Client: A tryptophan sits in a loop of the site on my target, a putative bacterial Crp/Fnr family transcriptional regulator. I have a 67-residue minibinder for it.

The target is: MRGLKTILSKHPLFKGLDKRYLQLIVDCASDVHFNSGDLIFREGEEADQFYIIREGRVALEVVLVPGREPIIIQVIGEGDVLGWSWLFPPYRWHFDARAVAPTQAIALDGKFLRTKCEKDHHLGYELMKRFANIIEKRLRAMRLQNPDMYAIHA

The starting binder is: SSFSELIASYQAFPGAIKSLRELLSKNNLKKAKTFLRIFLPALGVDEEVEELFEEYVDELIEEEEEQ

Structure prediction before any mutation:
Amino acid sequence: MRGLKTILSKHPLFKGLDKRYLQLIVDCASDVHFNSGDLIFREGEEADQFYIIREGRVALEVVLVPGREPIIIQVIGEGDVLGWSWLFPPYRWHFDARAVAPTQAIALDGKFLRTKCEKDHHLGYELMKRFANIIEKRLRAMRLQNPDMYAIHA
Amino acid sequence: SSFSELIASYQAFPGAIKSLRELLSKNNLKKAKTFLRIFLPALGVDEEVEELFEEYVDELIEEEEEQ
Repeated sequence: MRGLKTILSKHPLFKGLDKRYLQLIVDCASDVHFNSGDLIFREGEEADQFYIIREGRVALEVVLVPGREPIIIQVIGEGDVLGWSWLFPPYRWHFDARAVAPTQAIALDGKFLRTKCEKDHHLGYELMKRFANIIEKRLRAMRLQNPDMYAIHA
Repeated sequence: SSFSELIASYQAFPGAIKSLRELLSKNNLKKAKTFLRIFLPALGVDEEVEELFEEYVDELIEEEEEQ
């Protein structure tokens, strides 16, 4: 069994990060569990935490008509970063996030990290660079998805 | 697309969804369909997601026409 420090140090978001910064990340991290069906965060709420999925599946959902089934716009799983709206004003979630299987995750205090980045611009630069890479890959995949690529996964 | 364009599309998504919800709440289903055809492609979501939104509104239109 690996501790949070070992797990986080190997994640692409933090791999190679200066040891003092990695310790800061570990200090704001905690293990969390969601049951299938649990709402992790709701659209429009303050984006104070973000997550790294260790096991399970999470759907990003949009409710268009109250009382009707949501539209699932993306499903993410093991190793994926859930939530980056904590980085961008107005710091509010754009979607609902719901566990669609039993899910183990690492919750990270994004509000705390944002404050640290404002005071330590070297940390801010390193994190923004890493998040920019992950965000670009995720958004580009959403725009350039090939139906054959999805068929491979199904 | 540049990274700036991707982020701009991402940041515009909540406002577009708000507008769509407003049209749906007023039962302006045909306007909602026109809105989807114009604004979802401009937001850069993938084609499968666009189809999910379009099918959703089409089902609402069919329900309305059956009444």

How does the binder meet that tryptophan?

Consultant: Every structure here, like every gain, loss or neutral effect, is a computed estimate rather than a measurement. Binder Y10, on helix 1, hydrogen-bonds to the tryptophan, target W84. Further along, R21 forms a salt bridge with target E43, while F53 and Y56 on helix 3 cover target L64 and I71. Each candidate is compared with the template, the best design so far.

Client: What happens with S9E, E48A and E63F?

Consultant: Predicted affinity decreases. On helix 1, E9 turns a glancing contact with target R143 into a salt bridge, but F63 gives up helix 3's bridge to target R68 and finds no replacement. Position 48 has no steady partner either way. The pose shifts, and binder F13 and I17 leave target V62.

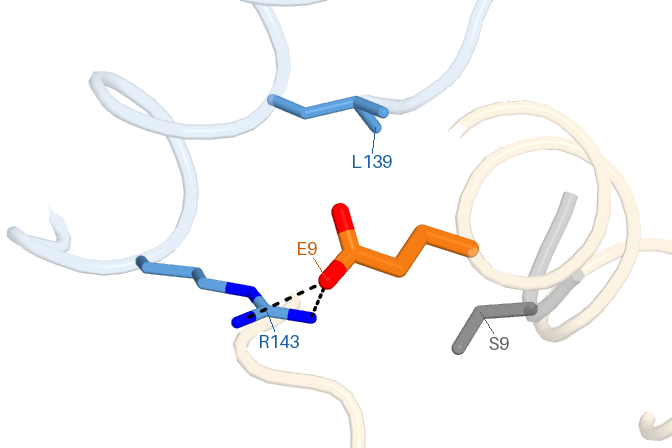
S9E beside target L139 and R143, with the old side chain gray, the new one orange and target residues blue. These views use one predicted model apiece and draw its polar contacts as dashes; the discussion ignores those that don't recur across predictions.

Client: And F13Y, D46G and V49L?

Consultant: Predicted affinity is essentially unchanged, so the template stays. The ring at 13 moves from target V62 to F95, loop residue 46 trades target Q145 for a faint touch of M142 and R143, and L49 meets target I73 as valine does.

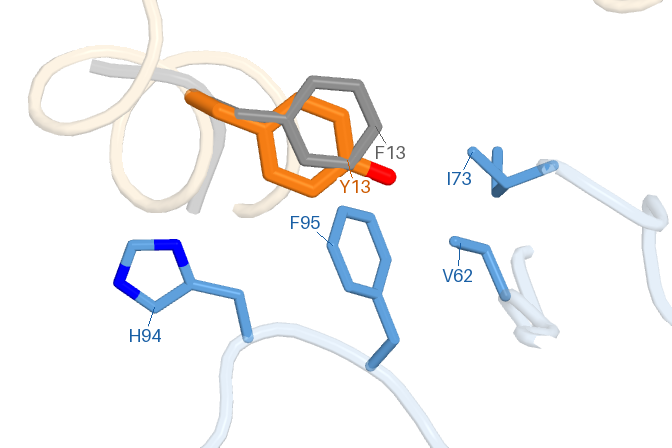
F13Y among target V62, I73, H94 and F95.

Client: How about P14I, R21G and E48R?

Consultant: They are computed to be strongly unfavorable, with no reliable pose. In the template, P14 rests against target H94, while R21 bridges to target E43, hydrogen-bonds to the V63 backbone and leans on L64. Glycine cannot supply those side-chain contacts and tends to weaken helices, making it a plausible cause.

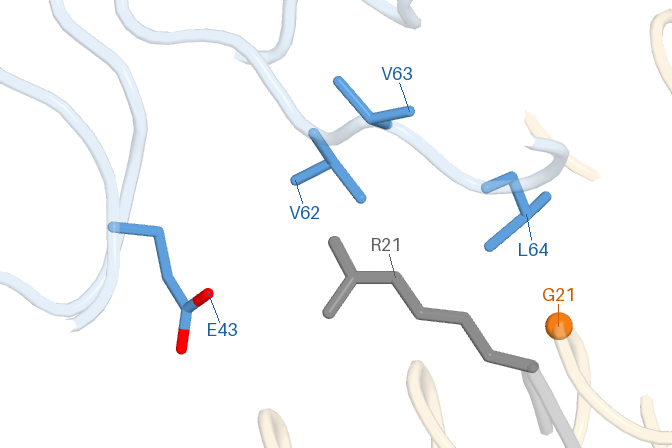
R21G near target E43, V62, V63 and L64.

Client: What do L20I, D46S and Y56F do?

Consultant: Predicted affinity increases, and this becomes the template. I20 keeps target L64, while S46 only grazes target M142 and Q145. F56 loses tyrosine's hydrogen bond to the target V65 backbone but still lies against L64, V65, R68 and I71, suggesting that the ring matters more than the hydroxyl. Binder Y10 also gains target F95. No single change can take the credit.

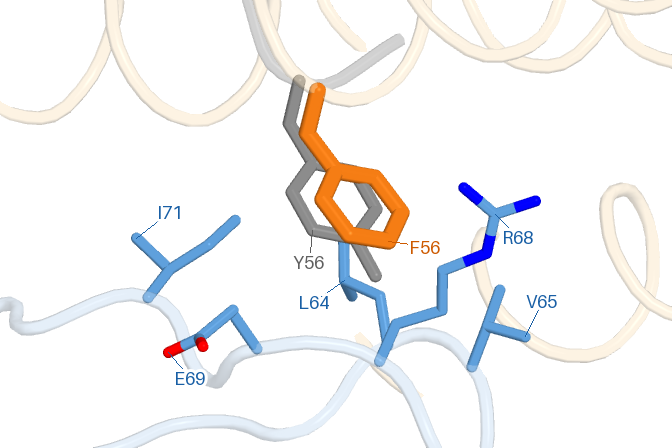
Y56F against target L64, V65, R68, E69 and I71.

Client: Suppose I make L6M, R21K and E48D.

Consultant: That is computed to be unfavorable. On helix 1, M6 leaves target L139, R140 and R143 for A132, I135 and E136, and binder S1 loses its backbone hydrogen bond to target R140. K21 keeps the salt bridge but not the bond to the target V63 backbone, which may need arginine's broader tip. D48 has no lasting contact.

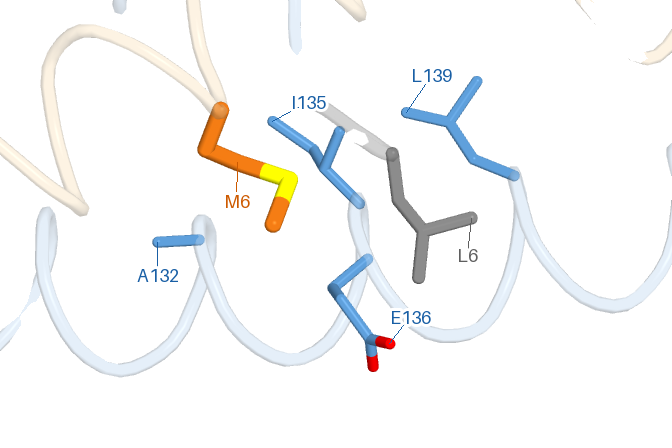
L6M near target A132, I135, E136 and L139, with the old binder laid onto the new pose.

Client: What about Y10S, I20L and F56Y?

Consultant: Predicted affinity decreases. L20 still meets target L64, and Y56 recovers its bond to the target V65 backbone. But where Y10 nestles among target W84, H94, F95 and L139, serine makes only faint contact. The other two changes restore starting residues, and I suspect the missing ring costs most.

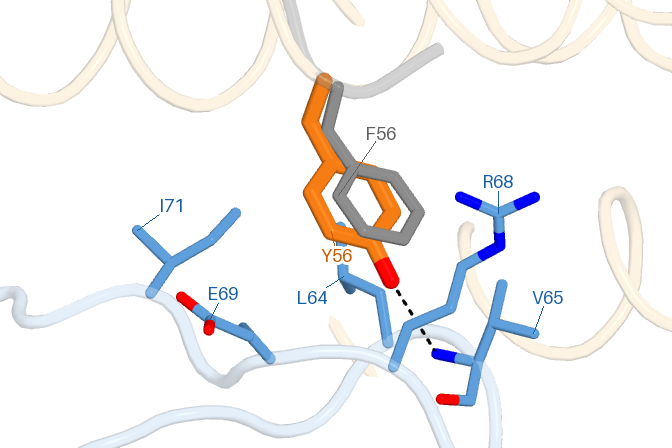
F56Y beside target L64, V65, R68, E69 and I71.

Client: And L24V, L52V and F53A?

Consultant: A large decrease in affinity is predicted. All three side chains shrink: V24 loses target L64 and hardly reaches V65, V52 lets go of target I71, and A53 keeps I71 but loses L64 and I73. This hydrophobic patch seems to need side chains long enough to cover it.

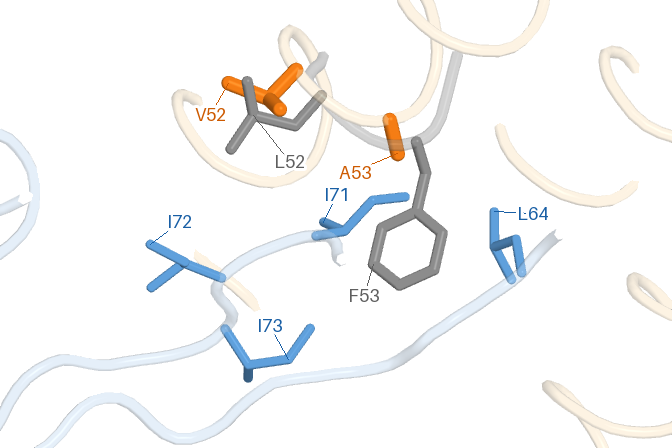
F53A and L52V facing target L64, I71, I72 and I73.

Client: How do F3S, E48S and L52F fare?

Consultant: Predicted affinity decreases sharply. F3 lies against the target helix at A132 and E136, whereas serine makes no steady contact, and binder S1 loses its bond to target R140. S48 gives up only a light touch. Despite its bulk, F52 merely brushes target I71 and I72, so size alone apparently cannot replace leucine's fit.

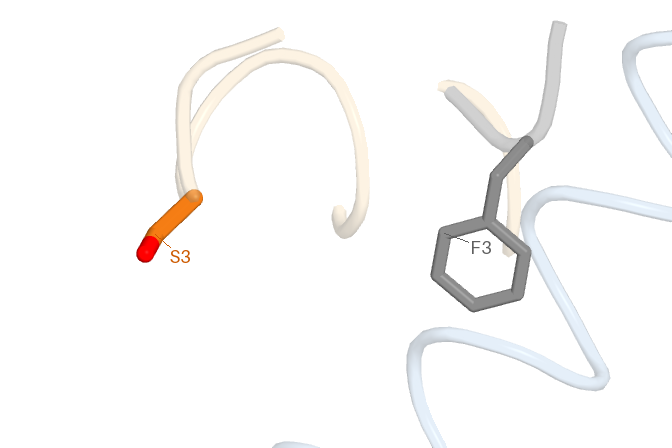
F3S, with the old binder laid onto the new pose and no target residue close enough to draw.

Client: What comes of S46D, L52F and F56W?

Consultant: The combination is computed to be very unfavorable, and its pose is uncertain. D46 restores the starting loop residue. Positions 52 and 56 both contact target I71 in the template, so enlarging them together may crowd that face of helix 3.

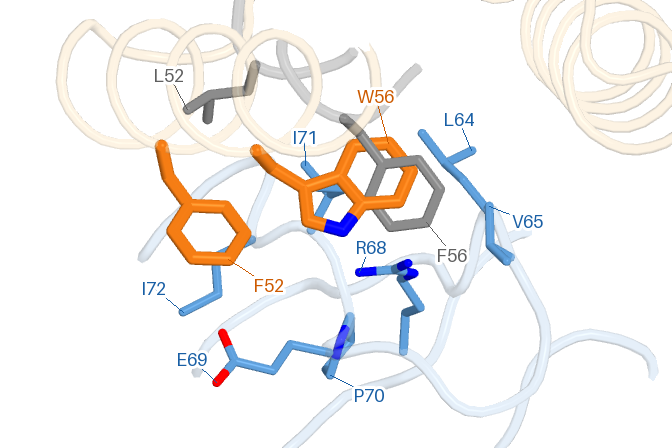
F56W and L52F near target L64, V65 and R68 through I72.

Client: Consider F3V, L24Y and G44E.

Consultant: Predicted affinity decreases greatly, and no dependable pose emerges. Valine removes the ring that meets target A132 and E136, tyrosine adds bulk where leucine fits target L64 and V65, and glutamate replaces a flexible loop glycine near target M142 and R143. Any of them could contribute.

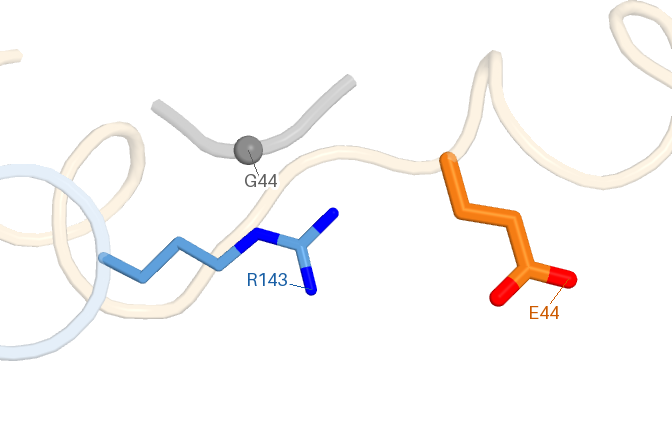
G44E near target R143, with the variant laid onto the template's pose.

Client: What about I7F, Q11L and F56A?

Consultant: These are computed to be highly unfavorable. On helix 1, F7 finds target F88, while L11 loses glutamine's slight touch of target H94. Binder S1, L6 and S9 lose contacts with target R140 or R143. A56 keeps only a trace of the ring's packing, at target L64 and I71, probably a major cost.

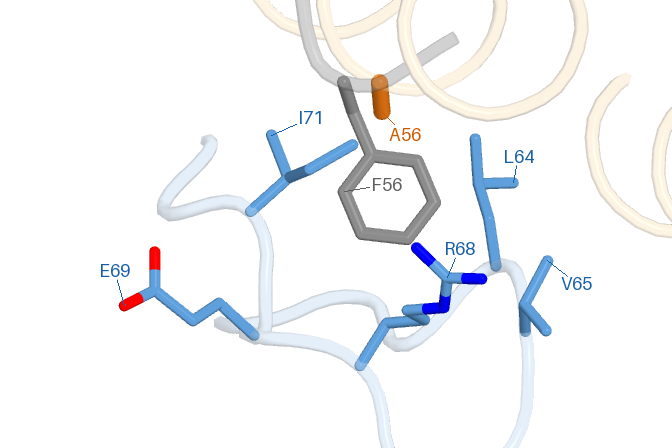
F56A beside target L64, V65, R68, E69 and I71.

Client: And L6Y, Q11L and L24Y?

Consultant: Predicted affinity decreases steeply, with no trustworthy pose. In the template, Q11 only skims the target, but L6 fits against target L139, R140 and R143, and L24 against L64 and V65. Rigid tyrosine rings may not suit either leucine's space.

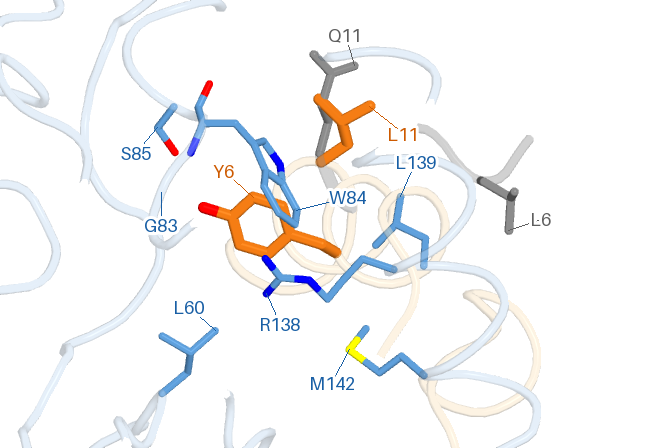
L6Y and Q11L near target W84, S85, R138, L139 and M142, with the variant laid onto the template's pose.

Client: How about I7Y, I17P and L24Y?

Consultant: They are computed to be strongly unfavorable, and the binder cannot be placed with confidence. I7 makes little contact in the template, but I17 lies against target V62 and L64, and proline there would probably kink helix 1. L24Y recurs too, though never alone, so its share is unknown.

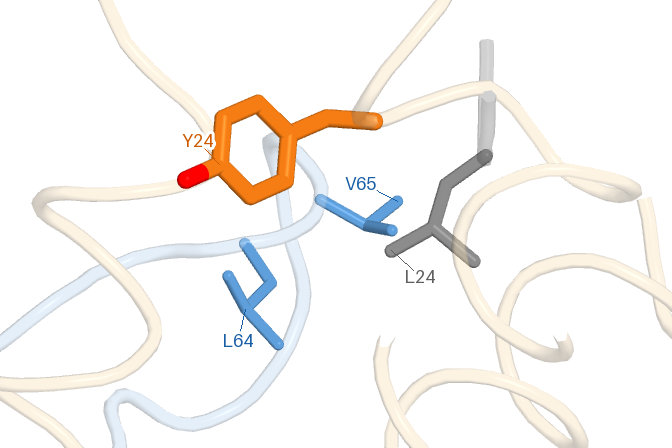
L24Y near target L64 and V65, with the variant laid onto the template's pose.

Client: What do L6R, Q11L and S46K give?

Consultant: A large decrease in predicted affinity. R6 forms a salt bridge with target E136 but sits close to R140 and R143, which likely repel it. L11 has no steady partner. K46 gains a backbone hydrogen bond with target M142 and packs against M142 and L144, yet the pose shifts and binder Y10 loses target H94 and its bond to W84.

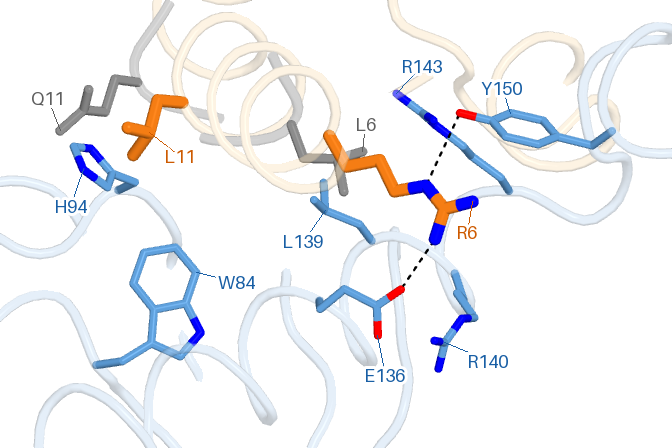
L6R and Q11L near target W84, H94, E136, R140 and R143.

Client: And Y10F, P14Q and K30R?

Consultant: This set is computed to be favorable and becomes the template. F10 gives up the hydrogen bond to target W84 but still packs with W84, H94, F95 and L139, so that bond appears dispensable. Q14 adds target F95 to proline's contact with H94, and may also suit a helix better. R30, on helix 2, stays off the interface, like the lysine it replaces.

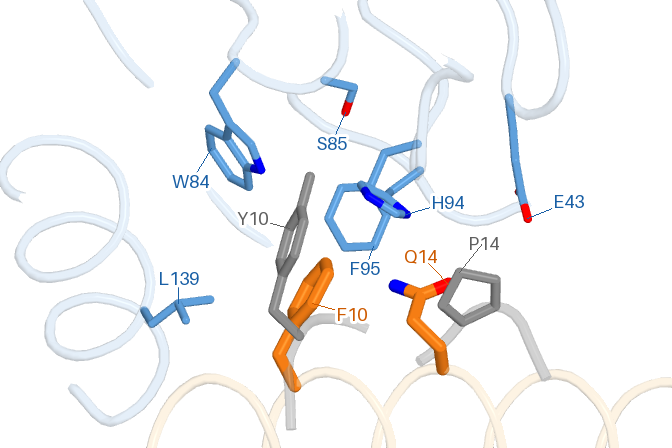
Y10F and P14Q among target W84, S85, H94, F95 and L139.

Client: What happens with F10V, L24M and F56Y?

Consultant: Predicted affinity decreases markedly. The smaller V10 loses target F95, while M24 retains target L64 and V65. Y56 now bonds to the target E69 backbone and loses V65 and R68. Binder F3 also slips off target I135 and E136. As with serine, removing the ring at 10 may unsettle helix 1.

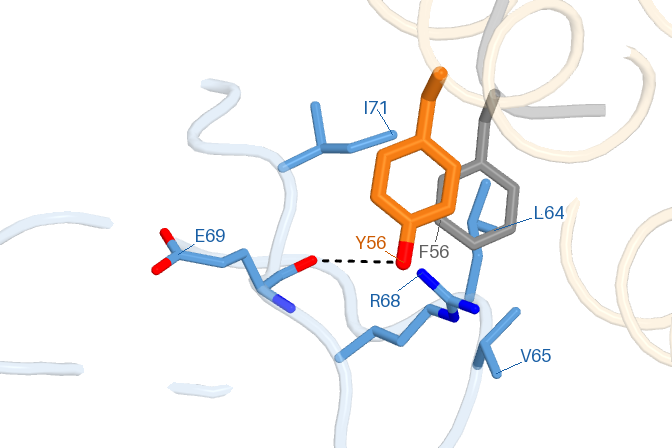
F56Y near target L64, V65, R68, E69 and I71.

Client: How do S1F, G44E and E48Q compare?

Consultant: They are computed to be unfavorable. Loop residue E44 gains a salt bridge with target R143, and Q48 loses only a faint contact. But F1 lacks serine's backbone bond to target R140, binder F3 leaves target I135 and E136, and binder L6 leaves target L139. That rearrangement may outweigh the new bridge.

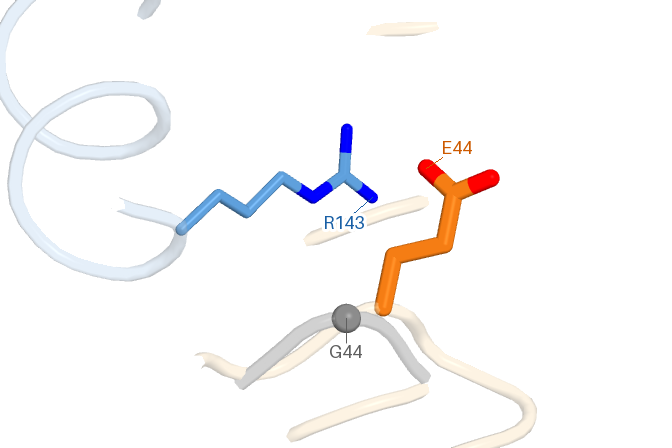
G44E beside target R143.

Client: What about F39N, E47P and L52K?

Consultant: Predicted affinity increases, making this the template. K52 keeps leucine's contact with target I71 and adds a salt bridge to D148, as suits a long hydrocarbon stem with a charged tip. That is a plausible explanation, though not isolated. Position 39, on helix 2, stays off the target, and 47 exchanges a light touch of target Q145 for one of R143. Binder F13 gains target I73.

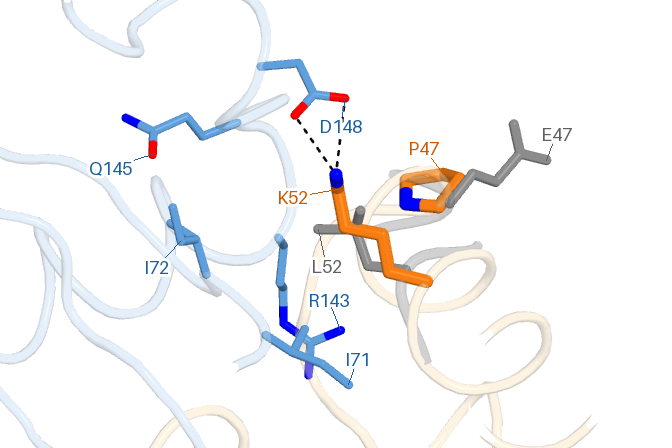
L52K and E47P near target I71, I72, R143, Q145 and D148.

Client: Which design is best overall?

Consultant: That one, with a confidently modelled interface and a large increase in predicted affinity over the start. It carries Y10F, P14Q, L20I, K30R, F39N, D46S, E47P, L52K and Y56F.

Its sequence is: SSFSELIASFQAFQGAIKSIRELLSKNNLRKAKTFLRINLPALGVSPEVEEKFEEFVDELIEEEEEQ

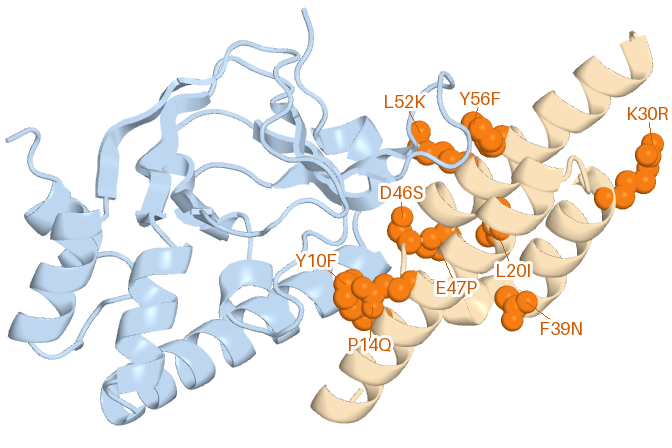
The final complex, with the target pale blue, the binder pale orange and side chains that differ from the start as orange spheres.

Client: So what does this target want?

Consultant: Changes come in groups, so single positions remain inferences. On helix 1, the predictions favor F3 and L6 against the target helix from A132 to R143, with S1's backbone reaching target R140, and an aromatic ring at 10 beside target H94, F95 and L139. They favor aliphatic residues at 17, 20 and 24, with phenylalanines at 53 and 56, covering target V62, L64, V65 and I71. Around that hydrophobic core, they favor R21 for target E43, K52 for D148 and E63 for R68.

They disfavor shrinking the core side chains, bulkier rings at 6, 24 or 52, positive charge at 6, glycine at 21, proline at 17, and a new salt bridge that comes at the expense of existing packing.